Substitutions in a minibinder against a DUF86 domain-containing protein

The target, a DUF86 domain-containing protein from Cyanophyceae: MSRVNPAIVMAKLAYMKQYLLDLIRFKDISLEDYLNSDNHYVVERLLQLIADVQTDVNRHLIKGLGGVQPRENAETAIVINSLGVIEIGLAQKMSASIGLRNVIVHLYDELNPEIVHGAISKTITDYAQYQRQILNYLDALEKNNDA

The starting design, a 94-residue minibinder: DDEREFRLAQRVFYRFLRRFLRGDDEEFTSAFRRFMRRHPHPDLDDEDEFAEFVLAFAGYVARVFSEDELEDVLEDEDDDEREELLRFVRRNRR

A model of the two together, with the target as the first chain:
């Protein structure tokens, strides 16, 4: 039957961490350097990749926990909160991250580059929390199965 | 058999992933990142591709990490399980 596969989730999180580690190189980039170089393309792509991995993880968890898949990707974070996986404050931040990804991909001409620049440090911080809460949840599943 | 070998590979993979995701050891992180760069974008939801990825990872860590490093990564396993996992890693060094 459908069940959470912890190894698959952790593999997805490992690729997310790879992208986060690539993003860290831009943590202290000035707005001026960000705007006057090709660095904004790299940052935009990394933000997209990170959010897309989050969506994949969220939808895997929803399926494995018997939840209902929402139509919108940004709602997947809210659904895993309702399933007890992550806290509501983090779920709201994760939903907003997918929202920014949608602007980057679908509304690029309307994208405010200062918002994307500001999102670098916030993404590093918020997704570290996401990884910790997902890992804590997976640890809880393992202990319950062992009991 | 192949099912048992995959289960062992998956357990090693799980322990290394936990170390990578929770830790900040730069040498361990660099080695793990090199593996992932050589395996970009596997379809982790495809059972066959996931199995190949996990087995490739097991071979990689067998070749890259010393016995002492492997013991450290597996330190939280039960003694019997840890010994079985170390035997698995040793035979994958080839």
């Amino acid at each position: 039957m459908s069940r959470v596969n912890p190894a698959i989730v952790m593999a997805k999180l490992a690729y997310m961490k790879q992208y986060l580690l690539d993003l860290i190189r831009f943590k202290d980039i000035s707005l001026e350097d960000y705007l006057n170089s090709d660095n904004h393309y790299v940052v935009e792509r990394l933000l997209q990749l990170i959010a897309d991995v989050q969506t994949d993880v969220n939808r895997h968890l929803i399926k494995g926990l018997g939840g209902v898949q929402p139509r919108e990707n940004a709602e997947t974070a809210i659904v895993i909160n309702s399933l007890g996986v992550i806290e509501i404050g983090l779920a709201q931040k994760m939903s907003a991250s997918i929202g920014l990804r949608n602007v980057i991909v679908h509304l690029y001409d309307e994208l405010n580059p200062e918002i994307v620049h500001g999102a670098i440090s916030k993404t590093i911080t918020d997704y570290a929390q996401y990884q910790r809460q997902i890992l804590n949840y997976l640890d809880a599943l393992e202990k319950n199965n062992d009991a | 058999d192949d099912e048992r070998e995959f289960r062992l590979a998956q357990r090693v993979f799980y322990r290394f992933l936990r170390r990578f995701l929770r830790g900040d050891d730069e040498e361990f992180t660099s080695a793990f990142r090199r593996f992932m760069r050589r395996h970009p974008h596997p379809d982790l939801d495809d059972e066959d591709e996931f199995a190949e990825f996990v087995l490739a990872f097991a071979g990689y860590v067998a070749r890259v990490f010393s016995e002492d490093e492997l013991e450290d990564v597996l330190e939280d396993e039960d003694d019997d399980e840890r010994e079985e996992l170390l035997r698995f890693v040793r035979r994958n060094r080839r």

The site is mostly helical. Target Ala7, Met10, Ala11, Ala14 and Tyr15 form a largely nonpolar surface, accompanied by charged residues such as Lys12, Lys17, Asp22 and Asp139. Every structure and outcome here is a computed prediction, and none comes from measurement.

1. What does R19A do in the binder's first helix? It leaves predicted binding about the same, and the starting design stays. Neither arginine nor alanine keeps a lasting contact with the target here, which suggests that the long, charged side chain is dispensable.

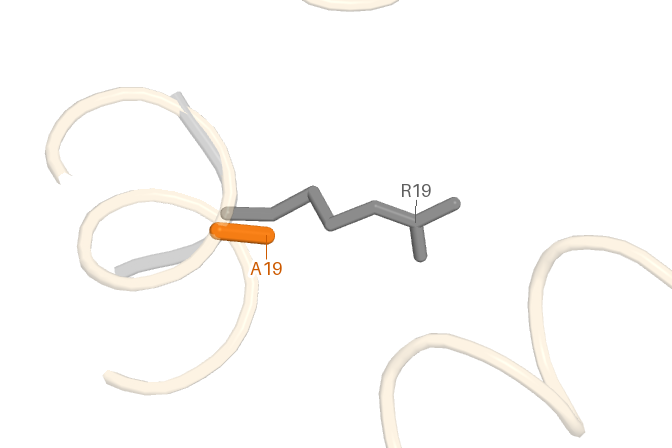
R19A, with the old side chain gray and the new one orange; target residues, blue in other close-ups, are too distant to appear. Only one of the repeated predictions is pictured each time, with dashes for its possible hydrogen bonds; the text goes by what most predictions agree on, which may be fewer bonds.

2. How does R22H fare in the same helix? Binding is expected to be essentially unchanged, and the substitution is not kept. Histidine still rests against target Leu135 but gives up arginine's hydrogen bond to target Asn136 and salt bridge to Asp139. These polar links appear to add little.

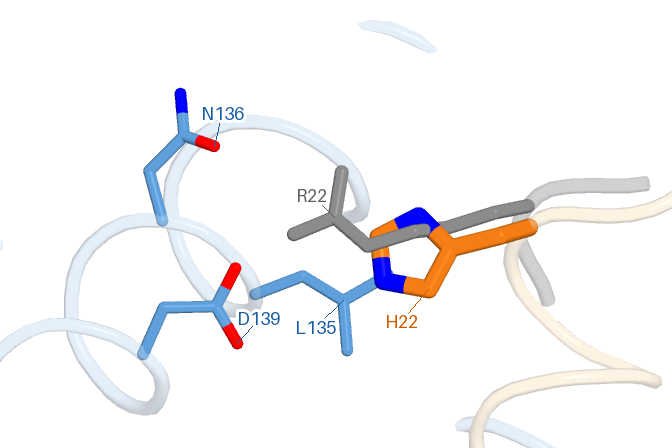
R22H beside target Leu135, Asn136 and Asp139.

3. What comes of R15Y, also in the first helix? It is predicted to boost binding and is carried forward as the best design so far. The arginine only grazes target Glu142, the tyrosine has no consistent target partner, and binder Tyr14 loses its hydrogen bond to that glutamate. The contacts do not explain the gain.

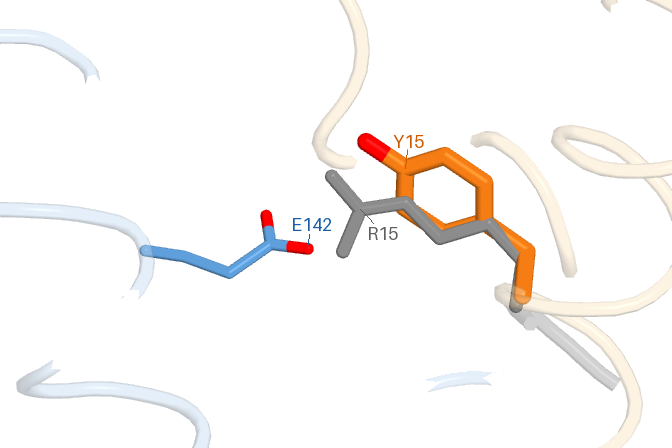
R15Y near target Glu142.

4. What happens with P42A, in the loop after the second helix? The mutant is expected to be a much weaker binder than the best design so far. Proline lies against target Tyr15, which alanine hardly reaches. The proline ring may supply both a nonpolar contact and a backbone restraint that shapes the loop.

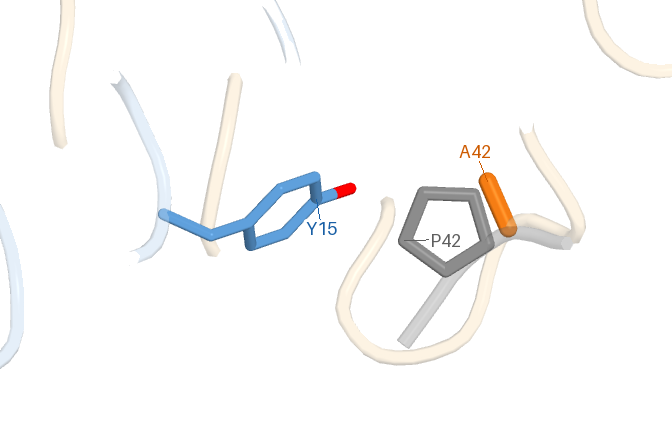
P42A beside target Tyr15.

5. Does the charge reversal R11E matter in the first helix? It brings a predicted loss of binding. Neither side chain engages the target steadily, so direct contacts offer no explanation, although an acid may be less welcome near target Glu142.

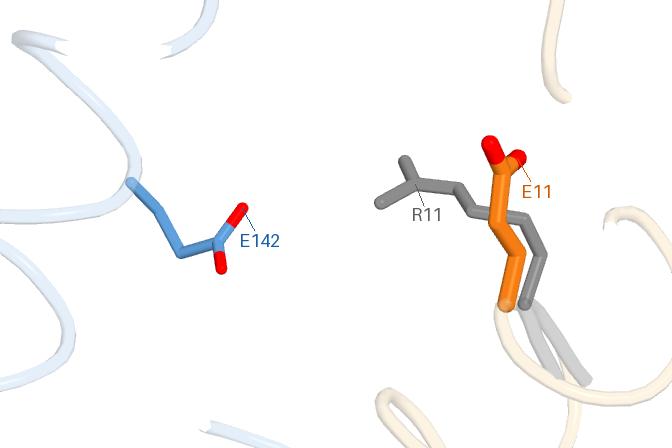
R11E near target Glu142.

6. What does F13L/R33A do across the first two helices? Predicted binding holds roughly level, and the pair is not adopted. Binder position 13 loses its packing against target Ala11. Alanine at 33 gives up arginine's hydrogen bond to target Gln18, packing against target Leu21 and salt bridge to Asp22. Binder Phe53 now meets target Ala11, which may partly compensate.

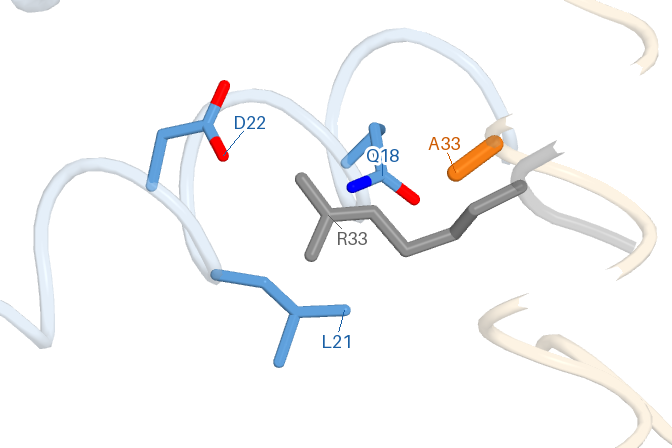
R33A with target Gln18, Leu21 and Asp22.

7. How does L17Q/D45E, in the first helix and the loop, turn out? It is predicted to diminish binding. Glutamine hydrogen-bonds to the backbone of target Met10 and trades leucine's contact with target Ala11 for Ala14. Glutamate keeps the salt bridge to target Lys12 and adds a hydrogen bond to His60. Burying a polar amide may cost more than these bonds repay, but neither substitution is tested alone.

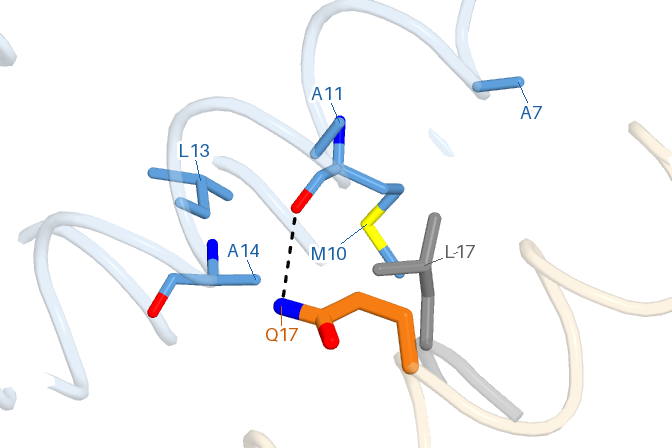
L17Q among target Ala7, Met10, Ala11, Leu13 and Ala14.

8. And R33V/D45Y, in the second helix and the loop? The result is a large predicted loss. Valine only brushes target Gln18 and lacks arginine's polar bonds. Tyrosine lies against target Ile8, Lys12, Asp56 and His60 but cannot replace aspartate's salt bridge to that lysine. Since an earlier mutant tolerates losing binder Arg33, D45Y is a plausible cause, though valine also suits helices poorly.

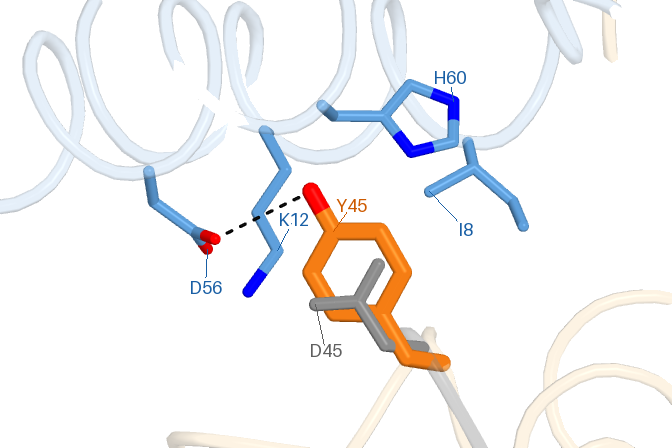
D45Y with target Ile8, Lys12, Asp56 and His60.

9. What is the effect of L44H in the loop? This mutant is expected to be a far weaker binder. Leucine fits against target Ala11 and Lys12, whereas histidine shifts toward target Ile8 and hydrogen-bonds to the lysine, which loses its salt bridge to binder Asp45. The polar ring seems to disturb an arrangement that leucine supports.

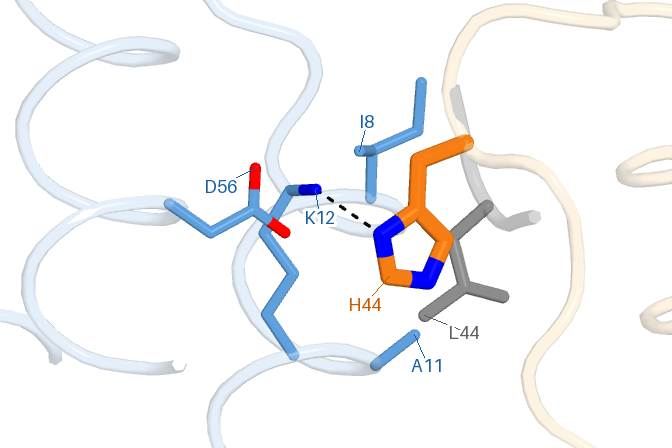
L44H with target Ile8, Ala11, Lys12 and Asp56.

10. What does M36I change in the second helix? It is predicted to diminish binding. Methionine spans target Ala14, Tyr15 and Gln18, while isoleucine misses the alanine. A flexible, unbranched chain probably reaches this small residue more easily than a shorter, branched one.

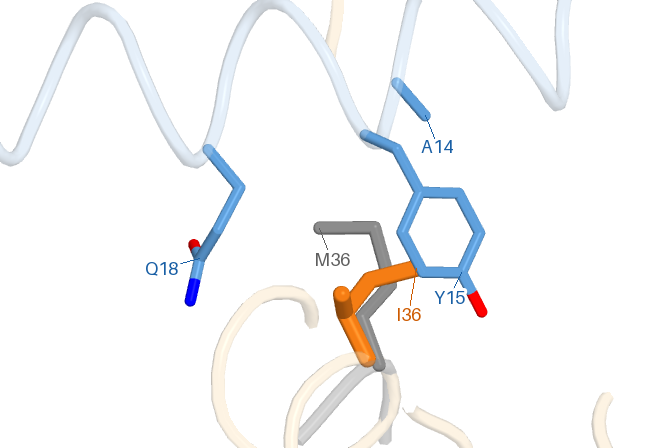
M36I beside target Ala14, Tyr15 and Gln18.

11. Where does L17V/L21E, in the first helix, lead? It leads to a predicted loss. Valine keeps target Met10 but loses Ala11. Glutamate lies against target Gln131 and Leu135, abandoning leucine's packing with target Met10, Leu13, Ala14 and Lys17. A charge likely suits that mostly nonpolar patch poorly, though the two effects cannot be separated.

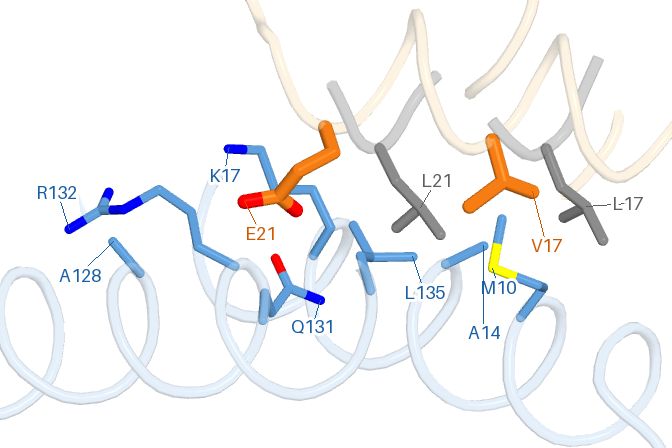
L17V/L21E with target residues including Met10, Ala14, Lys17, Gln131 and Leu135.

12. How does R33S/P42W compare with the best design so far? A much weaker binder is expected. Serine hydrogen-bonds to target Gln18 but lacks arginine's reach to target Leu21 and Asp22. Tryptophan, for all its size, scarcely meets target Tyr15. The resemblance to P42A suggests that removing proline contributes.

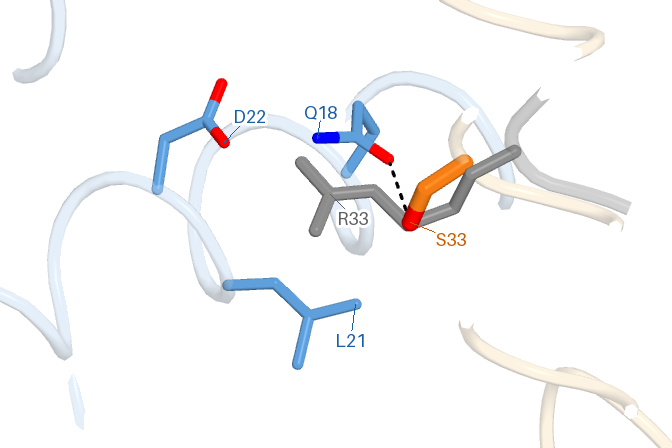
R33S with target Gln18, Leu21 and Asp22.

13. What about Q10E/F13L in the first helix? The pair gives a predicted gain and joins R15Y in the best design so far. Glutamate sits against target Ala7 just as glutamine does, while leucine gives up phenylalanine's contact with target Ala11. These contacts do not account for the improvement, and neither substitution can take sole credit.

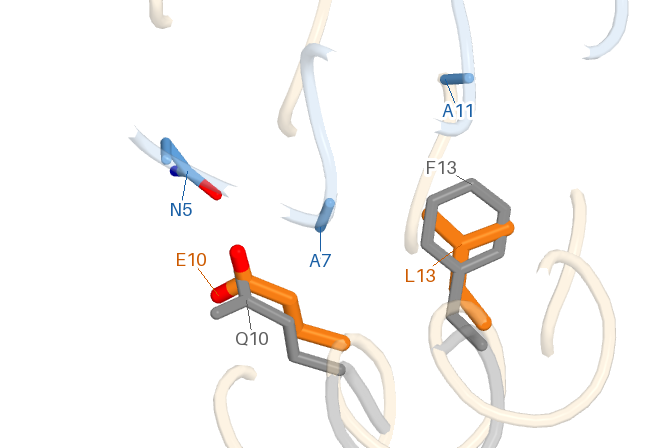
Q10E/F13L near target Asn5, Ala7 and Ala11.

14. How does the loop respond to P42Y? The substitution is predicted to diminish binding. Tyrosine makes only glancing contact with target Tyr15, where proline packs closely. Small and aromatic replacements alike loosen this contact, so proline's shape probably matters more than bulk.

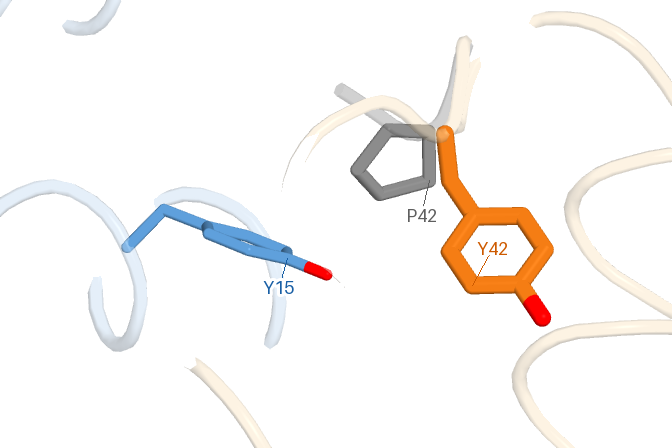
P42Y beside target Tyr15.

15. What follows from L21Y/T29M, in the first and second helices? A large loss of binding is predicted. Tyrosine retains target Lys17 and Leu135 but loses leucine's contacts with target Met10, Leu13 and Ala14. Binder position 29 only skims the target with either side chain, so a poor fit of the aromatic ring is the likelier cause, though unproven.

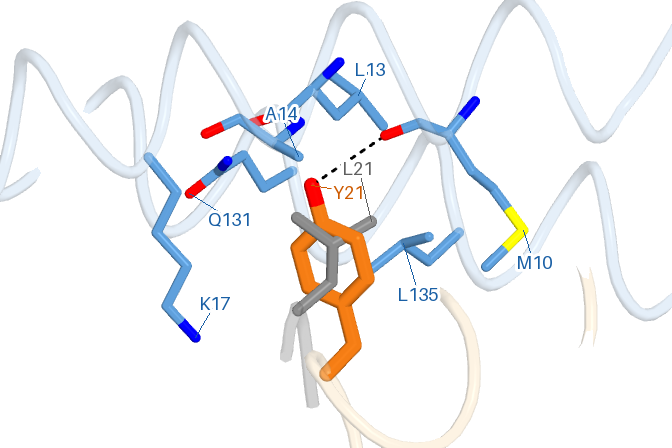
L21Y among target Met10, Leu13, Ala14, Lys17, Gln131 and Leu135.

16. What does Y14F/R33Y bring to those same helices? It is expected to make a weaker binder. Phenylalanine keeps target Met10 and adds Pro6, but has no hydroxyl for hydrogen bonding. Tyrosine at 33 preserves packing with target Gln18 and Leu21, while a hydrogen bond replaces the salt bridge to target Asp22. Either change in polar chemistry could contribute.

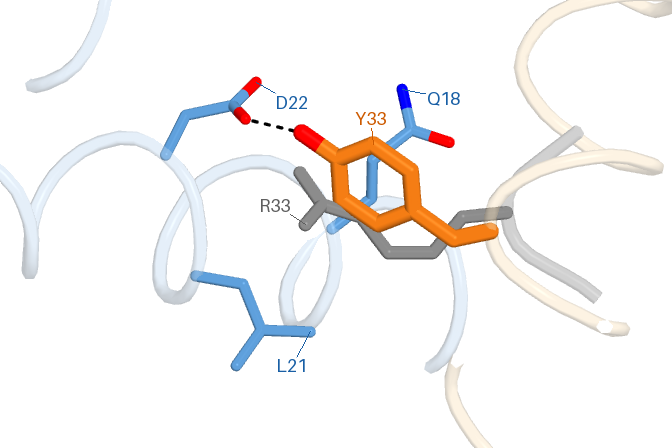
R33Y with target Gln18, Leu21 and Asp22.

17. How does L17A/R37D fare, again in the first two helices? It is predicted to boost binding and becomes the best design so far. Alanine keeps target Met10 while releasing Ala11, and aspartate hydrogen-bonds to target Gln18, which arginine hardly reaches. Binder Tyr14 gains contacts with target Pro6, Leu138 and Asp139. The smaller alanine may let the helix settle differently, but the gain belongs to the pair.

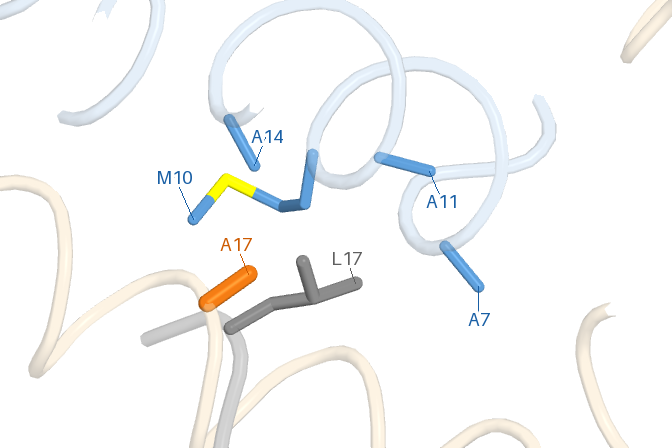
L17A with target Ala7, Met10, Ala11 and Ala14.

18. What results from E10A/L44I, in the first helix and the loop? The outcome is a predicted loss. Alanine drops the hydrogen bond that glutamate now makes to target Asn5. Isoleucine leaves target Ala11 for Ile8, Asp56 and His60, while binder Pro42 loses its packing with target Tyr15 and binder Asp45 its salt bridge to target Lys12. Different branching may rearrange the loop, though either substitution could be responsible.

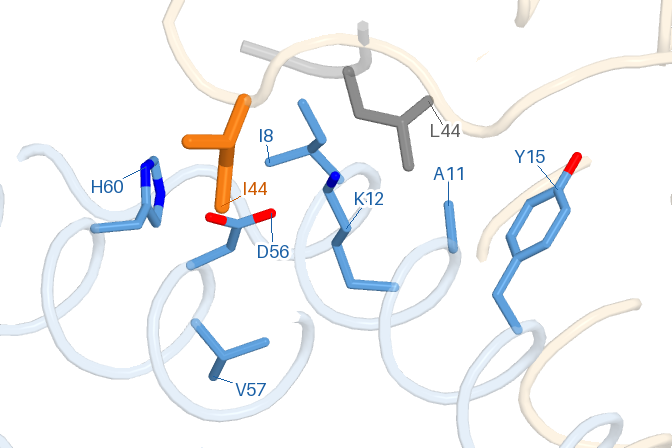
L44I with target residues including Ile8, Ala11, Lys12, Asp56 and His60.

The best design overall is mutant 17, which carries Q10E/F13L/R15Y/L17A/R37D. It is expected to be a much stronger binder than the starting design, and its interface is modelled with confidence.

Its sequence: DDEREFRLAERVLYYFARRFLRGDDEEFTSAFRRFMDRHPHPDLDDEDEFAEFVLAFAGYVARVFSEDELEDVLEDEDDDEREELLRFVRRNRR

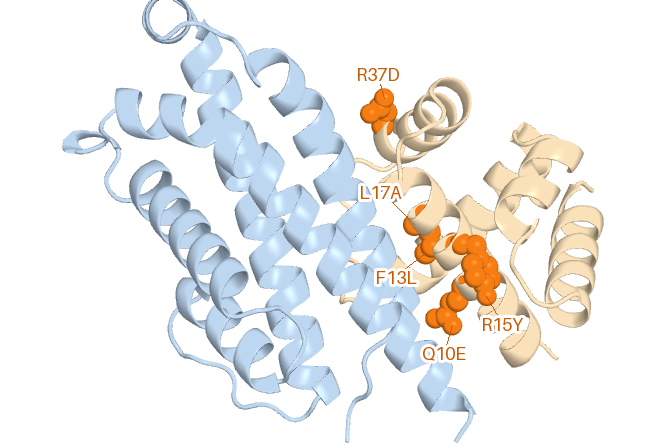
The final complex, with the target pale blue, the binder pale orange and the side chains that differ from the start as orange spheres.

What does this target want from a binder? The predictions favor nonpolar side chains of particular shapes along the target helix from Ala7 to Gln18. The clearest cases are binder Pro42 against target Tyr15, a flexible Met36 reaching target Ala14, and binder Leu44 against target Ala11 and Lys12. Paired substitutions also support leucine at binder position 21, and alanine at 17 together with aspartate at 37.

Around this core, the favored design pairs binder Glu10 with target Asn5, binder Tyr14 and Arg18 with target Asp139, and binder Asp45 with target Lys12. Tyrosine is preferred to arginine at binder position 15 without an evident contact, while the salt bridges of binder Arg22 and, at least alongside F13L, Arg33 appear dispensable. The predictions argue against replacing the loop proline, isoleucine at binder position 36, histidine at 44, glutamate at 11 and, less certainly, a charged or aromatic side chain at 21.